# Side-chain changes in a minibinder against a Bacillales CBS domain protein

A phenylalanine juts from a helix near the target's C-terminus, with hydrophobic side chains on one side and a mix of tyrosines and charged residues close by. The target is a CBS domain-containing protein from Bacillales, and the binder is an 82-residue minibinder. All structures and binding outcomes here are computed, not measured.

Target sequence: MQKRDQNNYLFSREITPYIIPKEKVVVVHTDWSLERALLVLTRKGTNSVPVVNDQEQVEGIISKTDILDFMLKISQGNEIDFSQLKGYTVHEAMNKNHSGILANSIFSFAFEVLVNRPYIPIIDLKGKLVGILTRKVIMEQVINYFKEEYMMMNKLQGS

Starting binder: SSYRAFEIAGVIIFEVFEKGEEGALERLRPLERIVRERVRNPYRLRFLRIFALLMKAEYGDRYDEEVLELIDKVAELAKRLA

Predicted starting complex, target first:
Amino acid sequence: MQKRDQNNYLFSREITPYIIPKEKVVVVHTDWSLERALLVLTRKGTNSVPVVNDQEQVEGIISKTDILDFMLKISQGNEIDFSQLKGYTVHEAMNKNHSGILANSIFSFAFEVLVNRPYIPIIDLKGKLVGILTRKVIMEQVINYFKEEYMMMNKLQGS
Amino acid sequence: SSYRAFEIAGVIIFEVFEKGEEGALERLRPLERIVRERVRNPYRLRFLRIFALLMKAEYGDRYDEEVLELIDKVAELAKRLA
Repeated sequence: MQKRDQNNYLFSREITPYIIPKEKVVVVHTDWSLERALLVLTRKGTNSVPVVNDQEQVEGIISKTDILDFMLKISQGNEIDFSQLKGYTVHEAMNKNHSGILANSIFSFAFEVLVNRPYIPIIDLKGKLVGILTRKVIMEQVINYFKEEYMMMNKLQGS
Repeated sequence: SSYRAFEIAGVIIFEVFEKGEEGALERLRPLERIVRERVRNPYRLRFLRIFALLMKAEYGDRYDEEVLELIDKVAELAKRLA
């Protein structure tokens, strides 16, 4: 049986094979200090990461910008005192408006979520981090689908 | 005979972004008509809208505003028809 016959409906495919597994994902924890989180973000050269709790459940995301905005807020917009990073937690500065989706979600749903987000945390039924799904990984699959259709159309036209 | 309007529309979007700015408006010209007149399935209309918007988000900095406006027009049309 040809692979195309089994997967003709791209928008109905599950996202599972395209998930970047959690072992490859940089994370920080809710109860870490902002100092520790900033060090991880800086060393790994990433702008934002998922935030997990002790049960590995996703509670939000945090970026370097989130940390700086928090520090400006507690300094009342004046001088930032970086010695205070040790005294505040990731939970206090993180962005909580970043819901994950289930690993068995279908392609079309994940596609809609990615319109406004560069990536989505992927979670299990208990909210635990499974991995992430990025625009680039999912776009690669869509591009390949239409590239195959383009090649088929040109072959049938005989030129 | 086996090709549907949905696949043709998707191939047009793919080809515009693969081949770059030169000739992009001419390649896009039939897209609005195909979407308006021939794509009937509301799920496929939503998919085409999203595909166009994501291609613009990931690759659109390579294109003049006129090309991007036409893509936006087609995406809005697909939204209305779905």

That phenylalanine is target Phe146, which the binder approaches with helices 1 and 3. Every change below is in the binder and is made on the current lead, initially the starting design.

## 1. F14D

The predicted effect of F14D on affinity is detrimental. Binder Phe14, on helix 1, rests against target Ile143, Phe146, Lys147 and Tyr150. With aspartate there, no reliable binding pose emerges, plausibly because a short, charged side chain suits this largely nonpolar patch poorly.

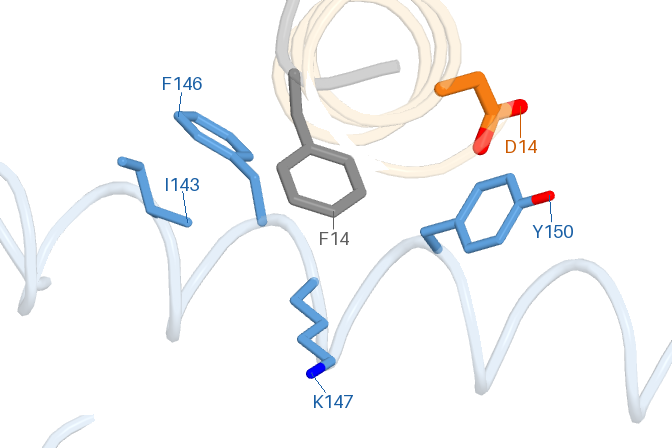
F14D laid onto the earlier pose, with the old side chain gray, the new one orange, and target Ile143, Phe146, Lys147 and Tyr150 blue. Throughout, dashed lines are the polar contacts of just the one model drawn; the description keeps to bonds found in a majority of the models.

## 2. F47Y

The computed outcome of F47Y is a large gain in binding. Binder Phe47, on helix 3, touches target Leu10, Phe11, Phe111, Val142 and Phe146, whereas tyrosine settles against target Phe11, Ser108 and Phe111. The binder shifts, so its Arg4 gains a salt bridge to target Glu149 while its Glu58 loses one to target Arg135.

A ring with a polar tip may fit better beside the serine, although no hydrogen bond appears there. This variant becomes the current lead.

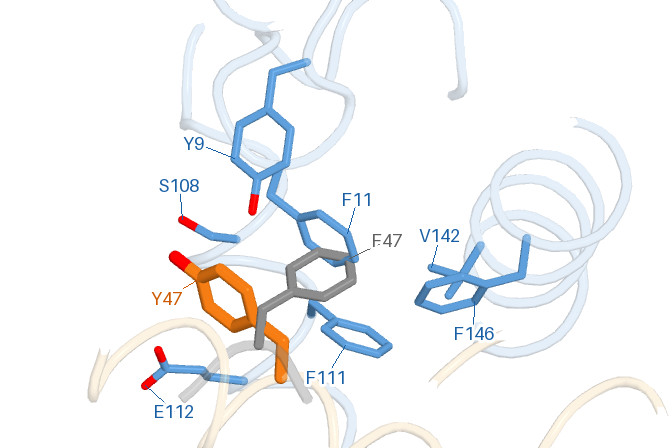
F47Y among target residues including Phe11, Ser108, Phe111 and Phe146.

## 3. E7Y+Y47A+L54Q

Modeling suggests that E7Y+Y47A+L54Q greatly loosens binding. In the lead, binder Glu7 hydrogen-bonds to target Tyr145, and binder Leu54 lies against target Phe111, Arg135 and Met139. The variant replaces that acid, makes position 54 polar and strips the ring from position 47. It has no dependable pose, and the blame cannot be apportioned from this result.

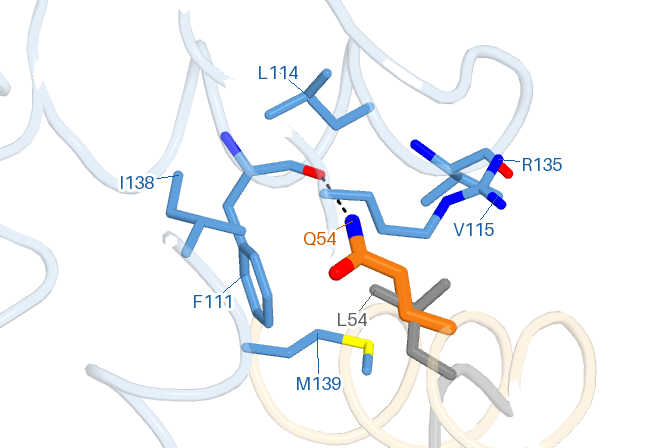
L54Q beside target Phe111, Leu114, Val115, Arg135, Ile138 and Met139.

## 4. F14E

F14E is flagged for a large predicted affinity loss. Binder Phe14 contacts target Ile143 and Lys147 in the current lead. Glutamate could in principle pair with that lysine, but no convincing complex forms. Both acids fare badly here, suggesting a cost to pulling a carboxylate out of water beside the isoleucine.

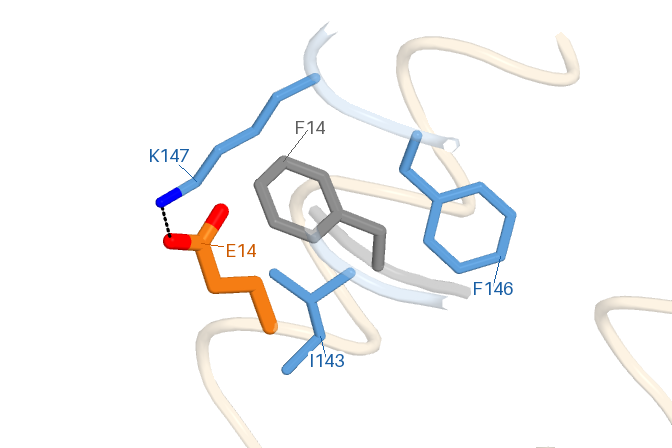
F14E near target Ile143, Phe146 and Lys147.

## 5. Y47A

Against this target, Y47A is predicted to be strongly unfavorable. A methyl group cannot span target Phe11, Ser108 and Phe111 as binder Tyr47 does, and the binder finds no clear placement. Losing this ring could by itself account for variant 3, though that does not clear the other two changes.

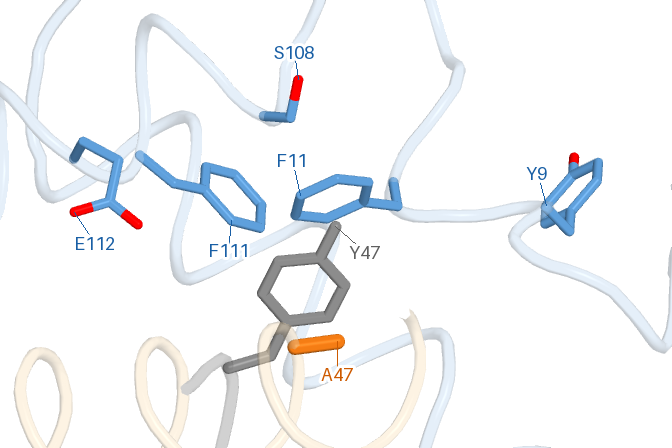
Y47A with target Tyr9, Phe11, Ser108, Phe111 and Glu112.

## 6. F14E+F51W

The expected effect of F14E+F51W on affinity is severely detrimental. Binder Phe51, on helix 3, nestles among target Met139, Val142, Ile143 and Phe146, and the variant yields no trustworthy pose. Tryptophan may be too bulky, but F14E is already very costly alone, so all we learn is that F51W does not rescue it.

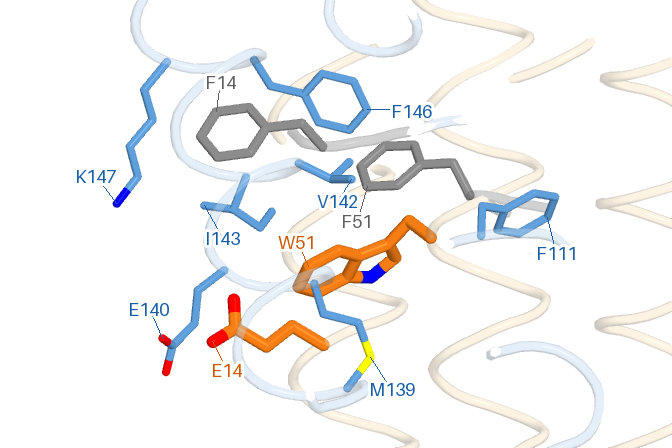
F14E+F51W facing target residues including Met139, Val142, Ile143, Phe146 and Lys147.

## 7. R4V+E7N+G10L

The predicted outcome of R4V+E7N+G10L is a loss of binding. On helix 1, Val4 trades arginine's salt bridge with target Glu149 for contact with target Met153, and Asn7 gives up the hydrogen bond to target Tyr145. Binder Asn7 and Leu10 both meet target Phe146, but the pose moves and binder Phe51 leaves that ring. The new packing apparently fails to repay what is lost.

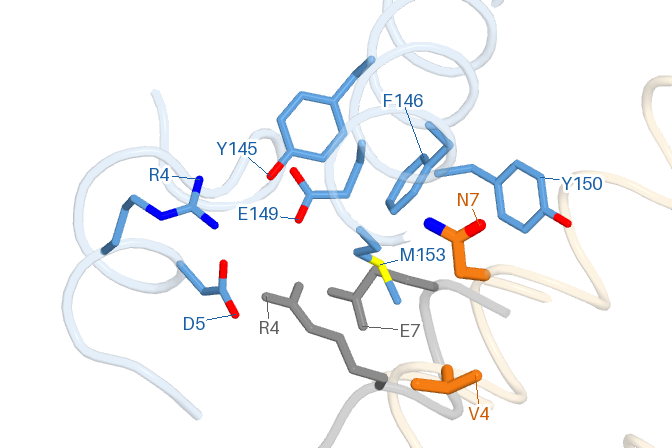
R4V+E7N near target residues including Tyr145, Phe146, Glu149 and Met153.

## 8. R4Q+K19R+Y47F

The modeled complex suggests that R4Q+K19R+Y47F binds much more loosely than the current lead. Binder Gln4 loses the salt bridge to target Glu149, and binder Glu7 now sits close to that like charge. Binder Lys19 only grazes target Tyr150, and its replacement makes no lasting contact. Binder Phe47 leaves target Ser108 for Val142 and Phe146. Undoing variant 2 probably explains much of the drop, and repulsion may add to it.

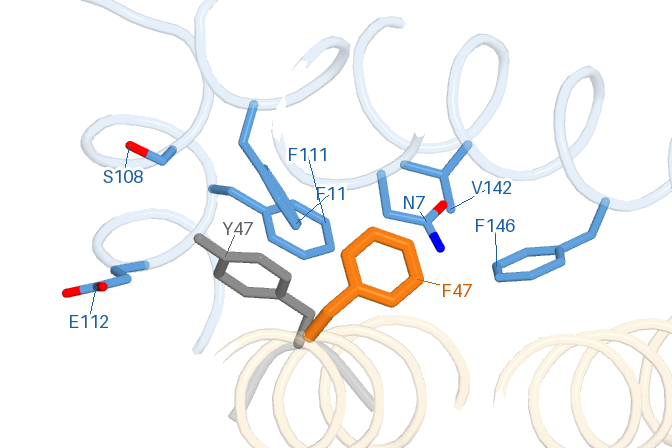
Y47F among target residues including Phe11, Ser108, Phe111, Val142 and Phe146.

## 9. G10F+V11Y+F51S

G10F+V11Y+F51S draws a flag for a steep fall in computed affinity. In the lead, binder Gly10 just brushes target Phe146, while binder Val11 touches target Phe146, Glu149, Tyr150 and Met153. Two added rings could crowd helix 1, and serine at 51 could leave a cavity over the hydrophobic patch. There is no settled pose to distinguish these explanations.

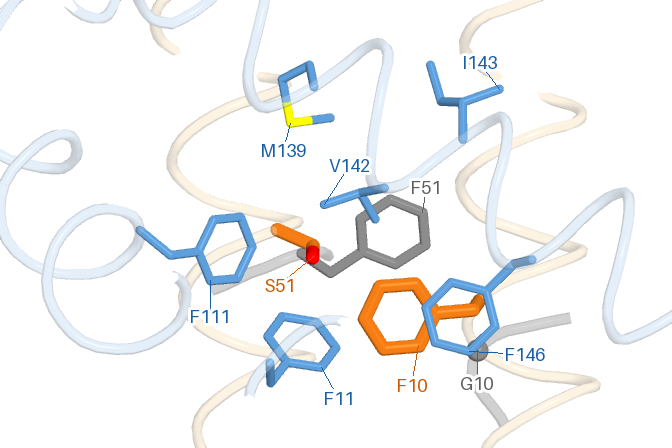
G10F+F51S with target Phe11, Phe111, Met139, Val142, Ile143 and Phe146.

## 10. F14A+L54W

For this target, F14A+L54W is modeled as favorable. Binder Trp54 keeps leucine's contacts with target Phe111, Arg135 and Met139 and adds Leu114, Val115 and Ile138. Binder Ala14 scarcely reaches target Ile143, but binder Glu18 gains a salt bridge to target Lys147.

Either change could carry the gain. Position 14 evidently can do without a ring here, which points to charge as the trouble with the acids. This becomes the current lead.

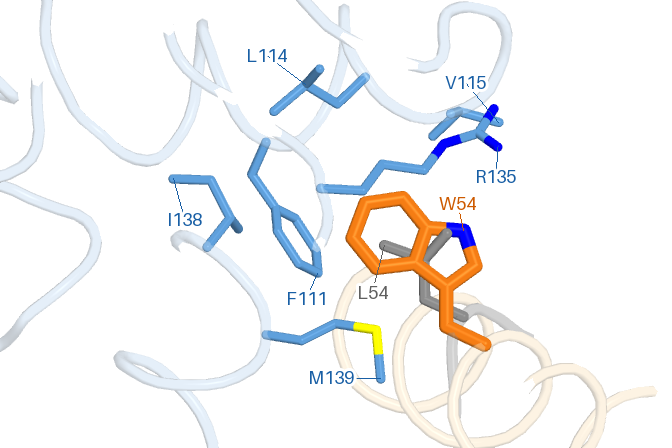
L54W against target Phe111, Leu114, Val115, Arg135, Ile138 and Met139.

## 11. R46V+I50T+F51R

The predicted effect of R46V+I50T+F51R on affinity is highly detrimental. In the lead, binder Arg46 pairs with target Glu112, and binder Ile50 covers target Phe111 and Val115. The variant removes that pairing, makes position 50 more polar and puts a charge where binder Phe51 meets target Val142, Ile143 and Phe146. No credible pose remains, probably because helix 3's hydrophobic face is disrupted.

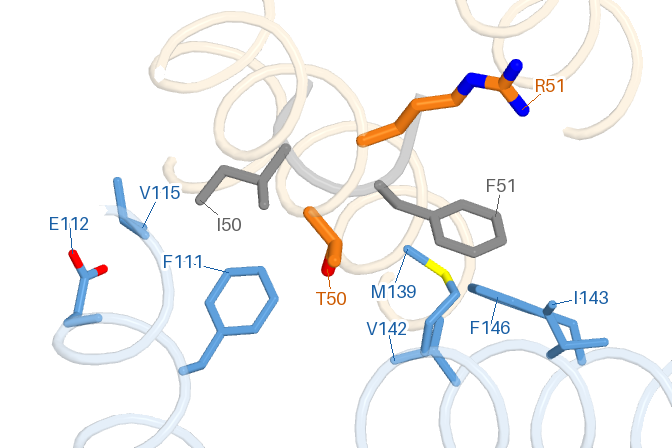
I50T+F51R opposite target residues including Phe111, Val115, Val142, Ile143 and Phe146.

## 12. Y3L+R4N+F6M

The expected outcome of Y3L+R4N+F6M is a large loss of binding. Binder Tyr3 has no persistent contact in the lead, but Arg4 bridges to target Asp5 and Glu149, and binder Phe6 joins target Tyr9, Phe11 and Phe146. The variant cannot be placed with confidence. Losing the charge, the aromatic ring or both is a likely cause.

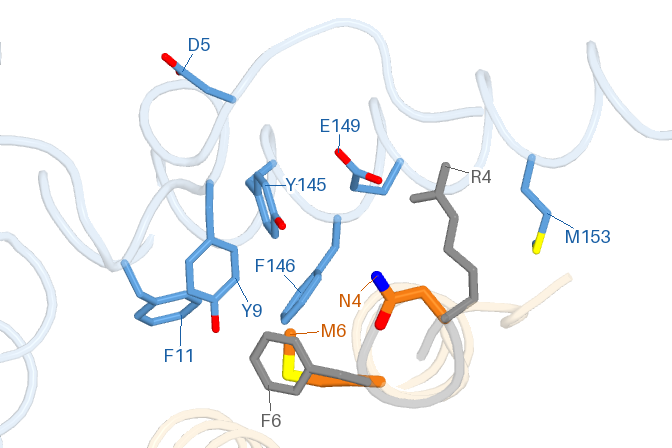
R4N+F6M near target residues including Asp5, Tyr9, Phe11, Phe146 and Glu149.

## 13. F6L+I8L

The modeled complex suggests that F6L+I8L loosens binding. Binder Leu6 holds target Phe11 and Phe146 but drops Tyr9, while binder Leu8 keeps target Met153 and adds Tyr150. A flat ring at position 6 may suit the aromatic cluster better, although neither change is tested alone.

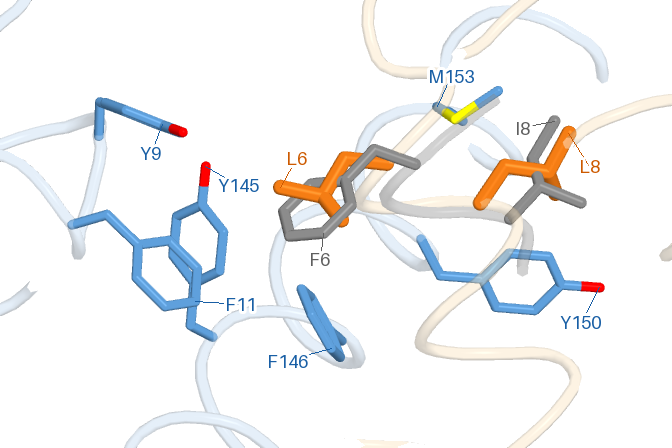
F6L+I8L with target Tyr9, Phe11, Tyr145, Phe146, Tyr150 and Met153.

## 14. E7V+W54L+M55V

E7V+W54L+M55V is flagged for a predicted affinity gain. Binder Val7 lies against target Glu149, Tyr150 and Met153. The old Glu7 hydrogen bond goes, but binder Tyr3 now hydrogen-bonds to target Tyr145 and Glu149, and binder Arg4 to target Gln157.

On helix 3, Leu54 gives up target Val115 and Ile138, and Val55 keeps target Met139 but not Ile143. Since both cover less, removing an acid beside target Glu149 is an attractive but unproven explanation. This becomes the current lead.

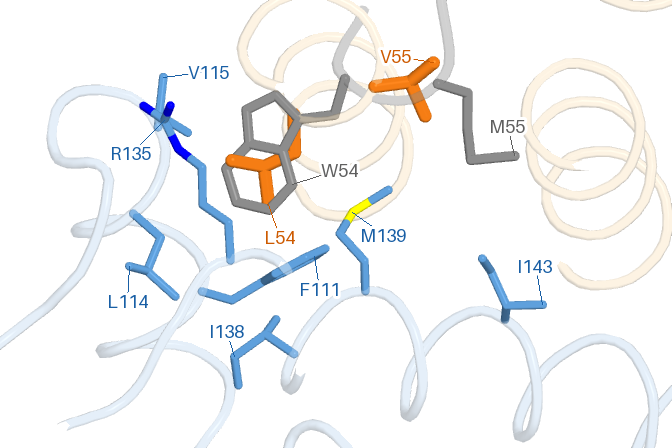
W54L+M55V beside target residues including Phe111, Val115, Ile138, Met139 and Ile143.

## 15. G10I+R46N

Against this target, G10I+R46N has essentially no predicted effect. Binder Ile10 makes fuller contact with target Phe146 than glycine does, while binder Asn46 replaces the salt bridge to target Glu112 with a hydrogen bond. The changes may cancel, or each may matter little. The current lead stays.

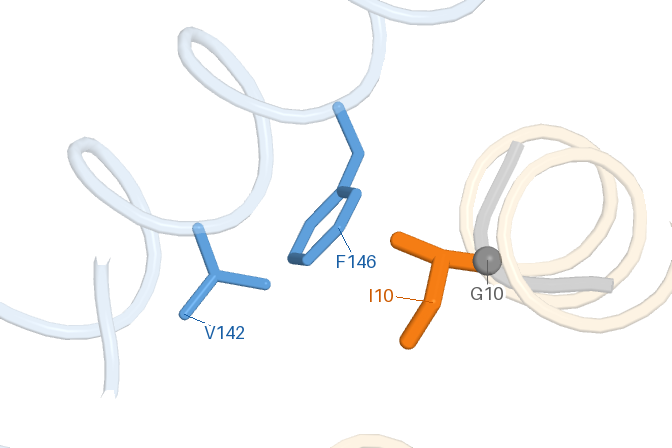
G10I next to target Val142 and Phe146.

## The best design and what the target wants

Variant 14 is best overall. It carries E7V+F14A+F47Y+M55V and is predicted to bind far better than the start, with a confidently modeled interface.

Final binder: SSYRAFVIAGVIIAEVFEKGEEGALERLRPLERIVRERVRNPYRLRYLRIFALLVKAEYGDRYDEEVLELIDKVAELAKRLA

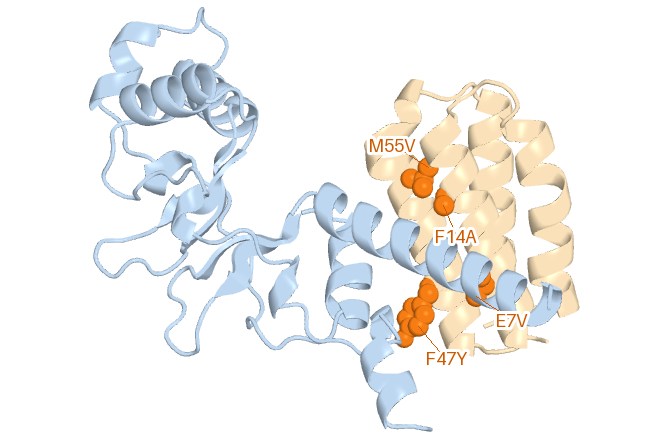
The final complex, with the target pale blue, the binder pale orange and side chains that differ from the start as orange spheres.

The predictions favor a hydrophobic face on binder helix 3. Tyrosine at 47, beside target Phe11, Ser108 and Phe111, has the clearest support. Binder Ile50, Phe51 and Leu54 cover the patch around target Phe111, Val115, Met139 and Phe146, though their evidence comes from combined changes. At the edges, binder Arg46 and Glu58 pair with target Glu112 and Arg135, but neither salt bridge appears essential.

On helix 1, the favored design has phenylalanine at 6, small nonpolar side chains at 7, 11 and 14, and polar partners for the target's rim at 3, 4 and 18. The predictions argue against an acid at binder position 14 or a missing ring at 47. More tentatively, they disfavor polar side chains at 50, 51 and 54, and giving up binder Arg4 or Phe6.